# Changing a nanobody against a putative pterin-4-alpha-carbinolamine dehydratase

The target is a putative bacterial pterin-4-alpha-carbinolamine dehydratase, with this sequence: MNDLTQKRCVPCEGGVPPLAKPEVEKLLAQVPGWELDGKWITKEFQFKNFVEAMKYVNRAAAVAEEEGHHPDIHIHYNGVRFDIWTHAINGLSENDFILAAKIDALQGR

The binder is a 113-residue nanobody (VHH), which starts as: DVQLVESGGGLVQPGGSLRLSCAASESSFSLYRMAWYRQGPGEQRELVAVIRSGGSTSYADSVKGRFTISRDNAKNMVYLLMSNLRPEDTAVYYCNRGRRGPWGQGTQVTVSS

The predicted pose of the binder on its target:
């Protein structure tokens, strides 16, 4: 299996179909704790306090900018939910899983 | 294009119990976060219980200790065991594989003496 954190997001143009469910299942296995939520993959993170939540969000934002692929971020005090999808194809692409893996890699570092 | 069918509702006395079922037609059911919502007369739909793909659960404060959500991934089923029911639990109950529609028909639960 390839390590998703070693990959780079690439531009995903419209007209390409979203990943099929078997491929989604294979990629989800590489990002533990992420799950399907409609057309998105989603994961919630809990922090000690608001400051720690915002630090994590800012680190995730920096990764997203570097990759050129961005999550929807929902912040509720010390809880943060990331929802990731590829708008251009109205579904999931490998980019969504690459970003998810890189967000996960921020934990404990 | 996922079909979700709720069942198991009915009329029950206060203090009684009901078990709701949700049947999913999608073969990738196990990958989804699943949830039960309810909508009482004249009320907005509210989240009741969540079961994650990994099996962990969470509940609205109003139902903690009384309701239990569970899933059977082999059968593509989600259940809501409701105990110690109260009149304010009267609602149409919906299951969903996300936070957003589309919504099915739901199943009516009426708690009345």
């Amino acid at each position: 299996m390839n390590d998703l954190t070693q990959k780079r997001c690439v531009p995903c143009e419209g007209g390409v179909p979203p990943l099929a469910k078997p491929e989604v299942e294979k990629l989800l296995a590489q990002v533990p704790g992420w799950e399907l939520d409609g057309k998105w993959i989603t994961k919630e993170f809990q922090f000690k306090n608001f400051v720690e939540a915002m630090k994590y969000v800012n680190r995730a934002a920096a990764v997203a900018e570097e990759e050129g692929h961005h999550p929807d971020i929902h912040i509720h005090y010390n809880g943060v939910r990331f929802d990731i999808w590829t708008h251009a194809i109205n579904g999931l692409s490998e980019n969504d899983f690459i970003l998810a893996a890189k967000i996960d890699a921020l934990q404990g570092r | 294009d996922v079909q979700l069918v709720e069942s198991g509702g009915g009329l029950v006395q206060p203090g009684g119990s009901l078990r709701l079922s949700c049947a999913a037609s999608e073969s990738s059911f196990s990958l989804y976060r699943m949830a039960w919502y309810r909508q009482g007369p004249g009320e907005q739909r509210e989240l009741v219980a969540v079961i994650r793909s990994g099996g962990s659960t969470s509940y609205a404060d109003s139902v903690k200790g009384r309701f239990t959500i569970s899933r059977d991934n082999a059968k593509n089923m989600v259940y809501l065991l409701m105990s110690n029911l109260r009149p304010e639990d009267t609602a149409v109950y919906y299951c969903n594989r996300g936070r957003r529609g589309p919504w099915g028909q739901g199943t009516q639960v009426t708690v009345s003496s």

The site spans a helical patch (Lys21, Glu25, Leu28), a stretch of strand and loop from Trp34 to Gly38, and further strand residues including Trp40, Thr42, Glu44, Arg81 and Asp83. Numbering runs sequentially along each chain, without an antibody scheme.

Nothing here was measured: all structures and outcomes are computed predictions. Each step makes one change to the best design so far, called the reference, and is judged against it.

Step 1. Note on R97M: predicted binding goes up. In CDR3, Arg97 holds its positive charge close to that of target Lys21, whereas Met97 makes no lasting contact with the target. Nearby, binder Arg100 takes over from Arg99 in forming a salt bridge to target Asp37, and binder Arg33 loses its hold on target Glu35 and Leu36. Removing a positive charge probably helps, though the rearrangement may also matter. Met97 is carried forward.

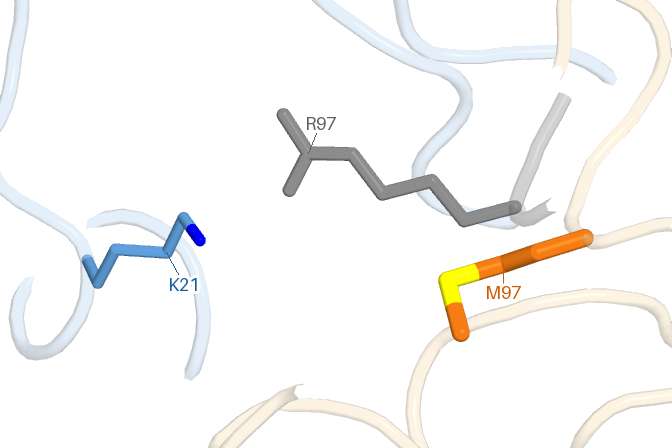
R97M beside target Lys21, with the old side chain in gray, the new one in orange and the target in blue. Dashes in these pictures mark polar contacts in a single prediction; the text follows the consensus of the predictions, so the two can differ.

Step 2. Following R100Y, modelled binding to the target is reduced. Arg100 in CDR3 forms salt bridges with target Asp37 and Asp83 and rests against Trp40. Tyrosine retains only the Trp40 contact. The acidic pair apparently makes a positive charge worthwhile here, even with target Arg81 close by, and Arg100 stays.

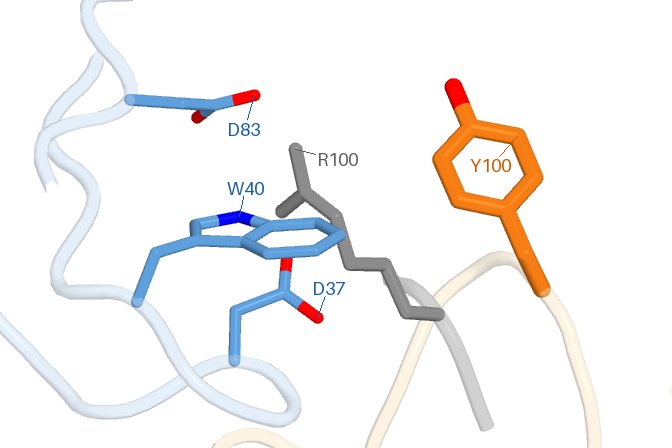
R100Y with target Asp37, Trp40 and Asp83.

Step 3. In terms of binding the target, S28T is expected to make the binder superior to the reference. Ser28 in CDR1 only grazes target Lys21 and Leu36, while threonine sits against both, its extra methyl group plausibly filling a small gap. Binder Tyr32 also gains a hydrogen bond to the backbone of target Gly38. Thr28 joins the reference.

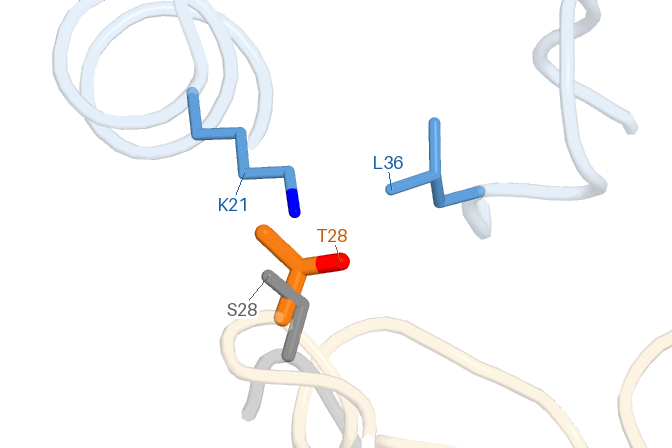
S28T with target Lys21 and Leu36.

Step 4. G98E is predicted to be highly unfavorable for binding. Gly98 in CDR3 lies just within reach of target Asp37. The glutamate variant cannot be placed reliably on the target, so its contacts are unknown. An acid might repel Asp37, or the loop might need glycine's flexibility. The change is dropped.

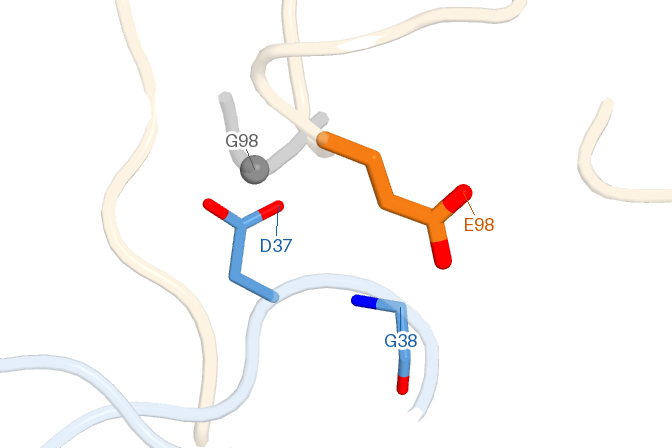
G98E with target Asp37 and Gly38.

Step 5. Computed affinity following Y32F decreases relative to the reference. In CDR1, phenylalanine lies against target Leu36 and Asp37 as tyrosine does, but has no hydroxyl to bond with the Gly38 backbone. Binder Thr28 also loses its packing against target Leu36. The hydroxyl seems to help seat the loop, and Tyr32 is retained.

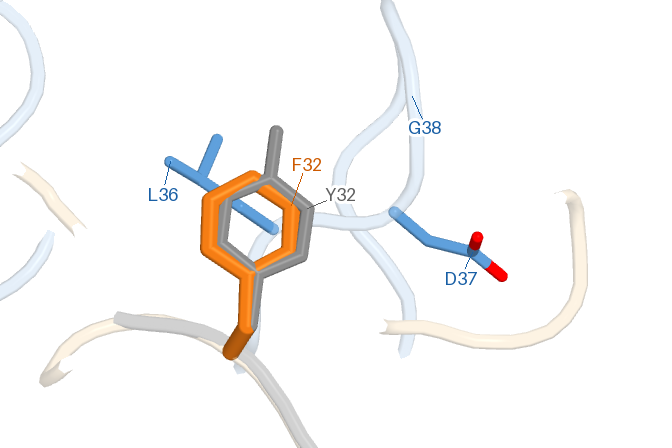
Y32F with target Leu36, Asp37 and Gly38.

Step 6. Note on R52N: predicted binding stays about level. Arg52 in CDR2 forms salt bridges with target Glu35 and Glu44, while asparagine merely brushes Glu35. These bridges may be worth little overall, perhaps because pairing charges means stripping water from them. With no clear gain, the reference keeps Arg52.

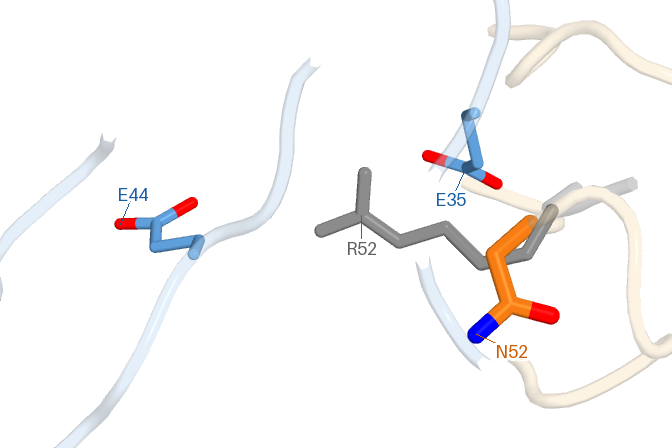
R52N with target Glu35 and Glu44.

Step 7. Following R99Y, modelled binding is enhanced. Arg99 in CDR3 pairs with target Glu44 but also sits near the positive Arg81. Tyrosine keeps the packing against both and the backbone hydrogen bond to target Asp37, trades the Glu44 salt bridge for a hydrogen bond, and adds contact with Thr42. A neutral, polar ring appears to suit this patch of mixed charge. Tyr99 is carried forward.

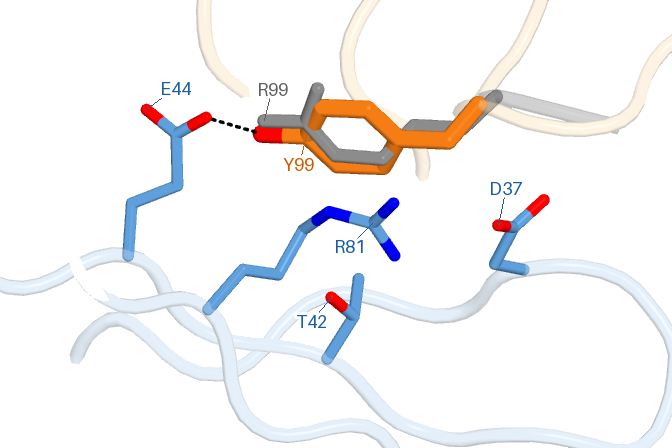
R99Y with target Asp37, Thr42, Glu44 and Arg81.

Step 8. R33Q is expected to leave the binder inferior to the reference at binding the target. At this CDR1 position, arginine and glutamine alike make only glancing contact with target Glu35, so the contacts do not explain the loss. Arg33 remains.

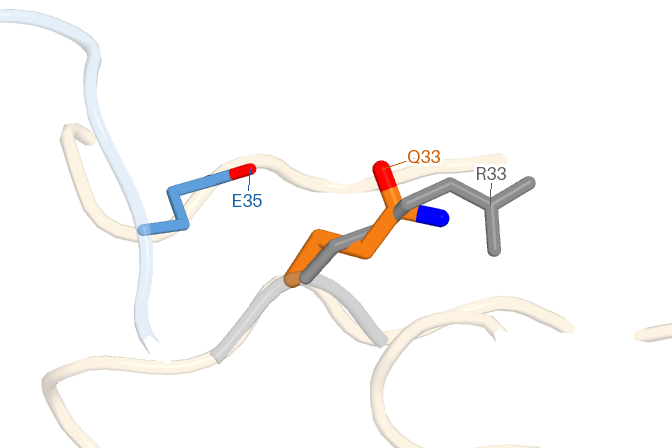
R33Q with target Glu35.

Step 9. M97R is unfavorable for predicted binding. Met97 now skims target Asp37, and the restored arginine skims Asp37 and Gly38, while binder Glu26 loses its salt bridge to target Lys21. Together with step 1, this suggests that arginine here unsettles its surroundings more than methionine contributes directly. Met97 stays.

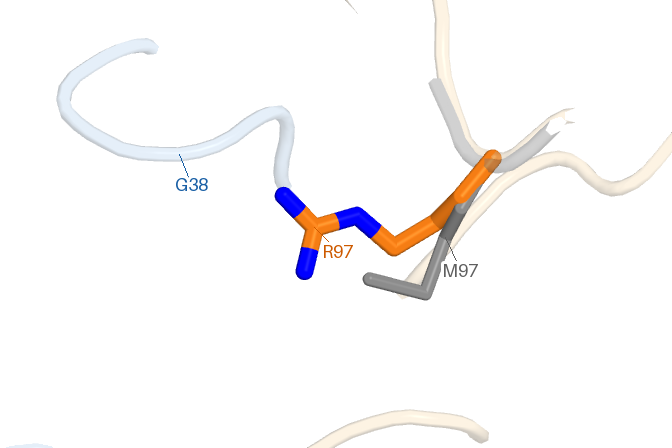
M97R with target Gly38.

Step 10. Computed affinity following R33H decreases sharply. Histidine packs against and hydrogen-bonds to target Glu35, which Arg33 hardly reaches, and binder Arg100 gains packing against target Asp37. These added contacts cannot account for the decline, a reminder that a busier interface need not be a better one. The reference is unchanged.

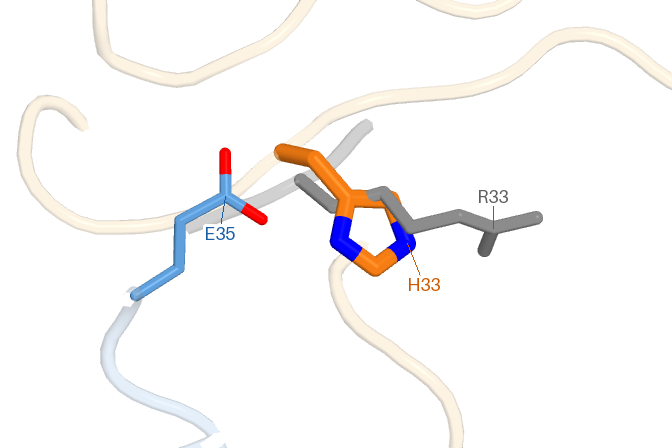
R33H with target Glu35.

Step 11. Note on S27W: predicted binding goes down. Ser27 in CDR1 hydrogen-bonds to target Lys21. Tryptophan instead leans on Lys21 and Pro22, and the neighboring binder Thr28 no longer packs against target Leu36. The bulky ring may disturb the loop's fit, and it is not kept.

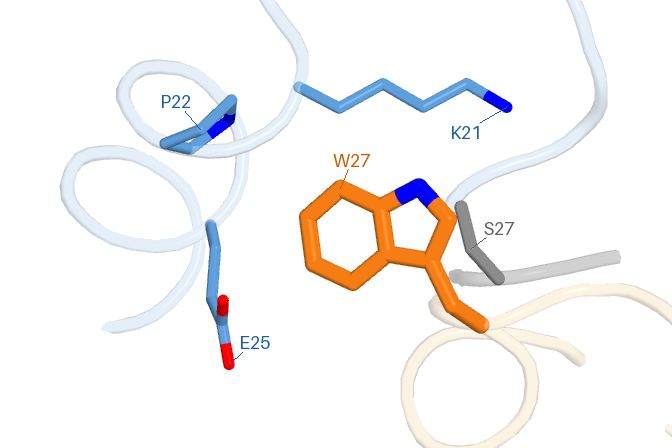
S27W with target Lys21, Pro22 and Glu25.

Step 12. Following Y99D, modelled binding is greatly reduced. Aspartate forms a salt bridge with target Arg81 and preserves the backbone bond to Asp37. However, it gives up the ring's packing against Thr42, Glu44 and Arg81, loses the hydrogen bond to Glu44, and brings a negative charge near Asp37. Those costs seem to outweigh the new bridge. Tyr99 stays.

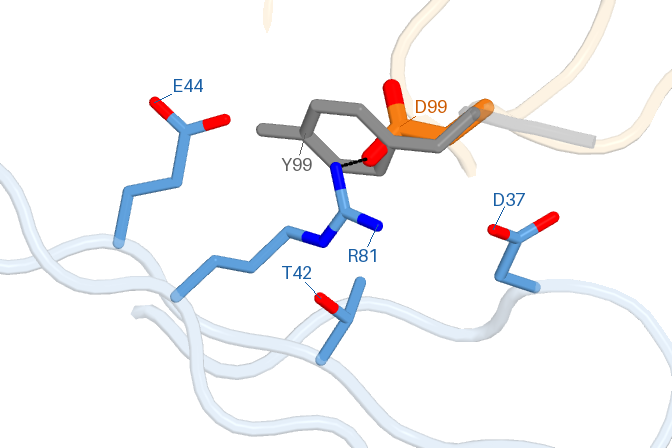
Y99D with target Asp37, Thr42, Glu44 and Arg81.

Step 13. In terms of expected binding, Y32M makes the binder far inferior to the reference. Methionine still meets target Leu36, but loses both the packing against Asp37 and the bond to the Gly38 backbone. The drop is larger than with phenylalanine, suggesting that the ring matters as well as the hydroxyl. The change is discarded.

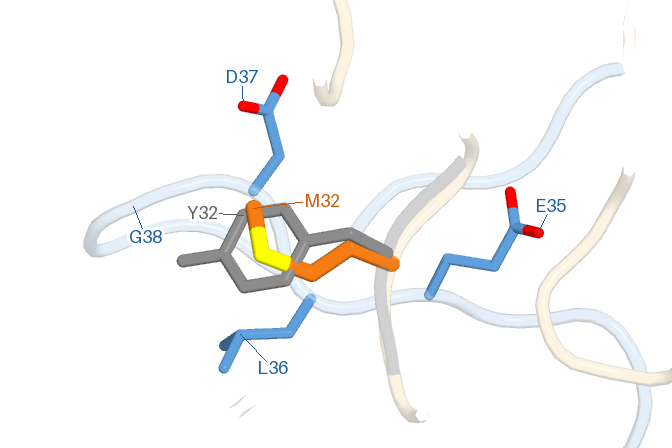
Y32M with target Glu35, Leu36, Asp37 and Gly38.

Step 14. T28I is predicted to be strongly unfavorable for binding. Isoleucine contacts target Lys21 and Leu36 just as threonine does, and binder Tyr99 and Arg100 even gain packing against target Asp37, so the contacts offer no clear cause. Given the result with serine, this position may want threonine's particular combination of modest bulk and a hydroxyl. Thr28 is retained.

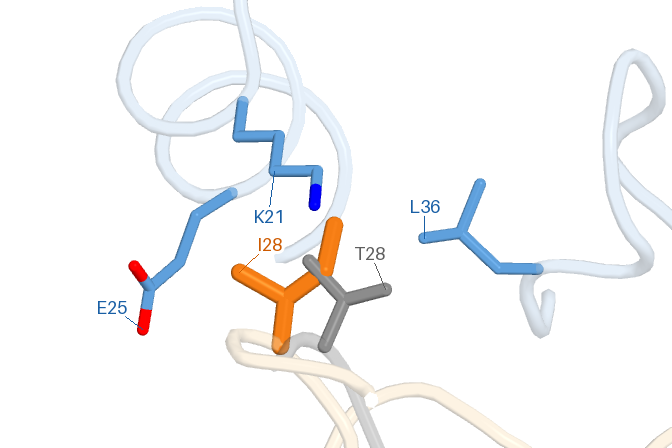
T28I with target Lys21, Glu25 and Leu36.

Step 15. Relative to the reference, computed affinity following R52F decreases. Phenylalanine stays against target Glu35 but cannot form salt bridges with it or Glu44. Asparagine loses those bridges without evident cost, so the likelier problem is a large nonpolar ring beside acidic groups. Arg52 remains.

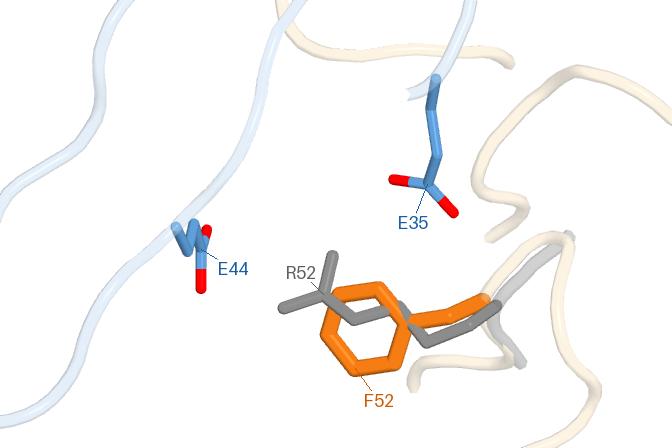
R52F with target Glu35 and Glu44.

Step 16. Note on S27R: predicted binding roughly holds. The serine's hydrogen bond to target Lys21 disappears, and arginine finds no stable partner. That bond therefore looks dispensable, which suggests that tryptophan's penalty comes from how its ring fits. The reference keeps Ser27.

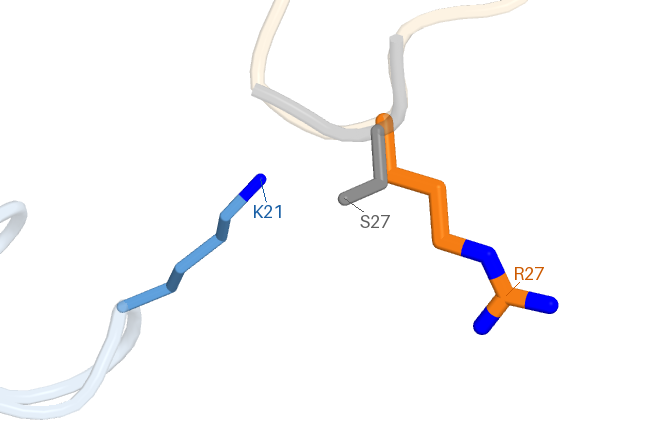
S27R with target Lys21.

Step 17. Following Y32L, modelled binding is much reduced. No dependable binding arrangement emerges for this variant, so its contacts cannot be read. Leucine lacks both the flat ring that lies on target Leu36 and Asp37 and the hydroxyl that reaches Gly38, a likely cause that agrees with the other replacements here. Tyr32 stays.

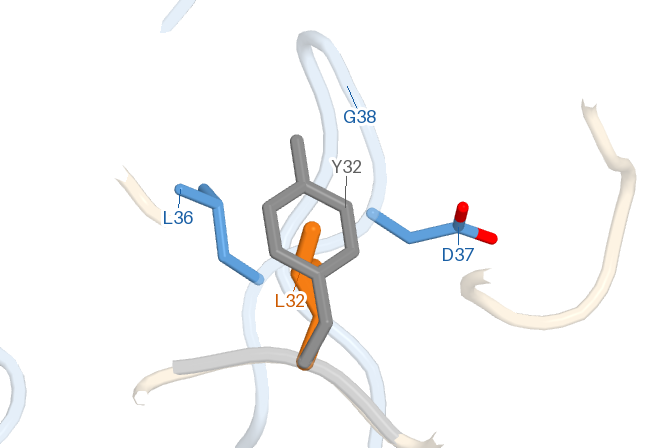
Y32L laid onto the earlier design's pose, with target Leu36, Asp37 and Gly38.

The best design overall combines S28T, R97M and R99Y. It is predicted to bind far better than the starting nanobody, with moderate confidence in the modelled interface.

Its sequence is: DVQLVESGGGLVQPGGSLRLSCAASESTFSLYRMAWYRQGPGEQRELVAVIRSGGSTSYADSVKGRFTISRDNAKNMVYLLMSNLRPEDTAVYYCNMGYRGPWGQGTQVTVSS

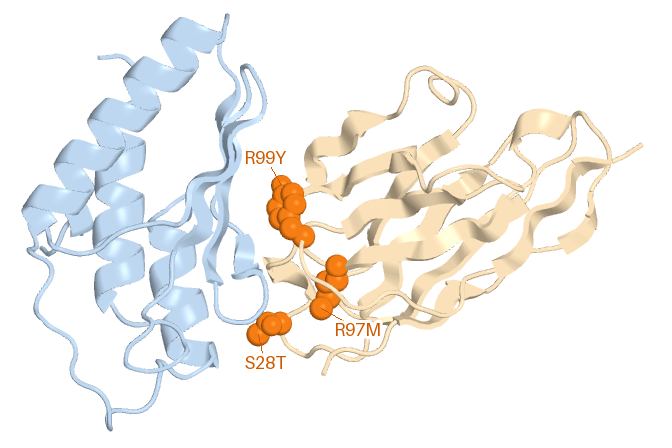
The whole final complex, with the target in pale blue, the binder in pale orange and the side chains that differ from the start as orange spheres.

The predictions favor a binder whose CDR1 fits closely around target Leu36. Binder position 32 wants tyrosine, apparently for both its ring and its bond to the target backbone, and position 28 wants threonine over serine or isoleucine. In CDR3, they favor a neutral, polar aromatic at 99 over target Thr42, Glu44 and Arg81, and arginine at 100 for target Asp37, Trp40 and Asp83. Binder Glu26, Leu31 and Ser53 also carry contacts, chiefly to target Lys21, Leu36 and Glu35 respectively, but their alternatives are untested.

Binder positions 27 and 52 tolerate the polar replacements tried, but not the aromatic ones. The predictions also argue against arginine in place of Met97, acids at 98 or 99, and glutamine or histidine in place of Arg33, even though several of these positions scarcely meet the target.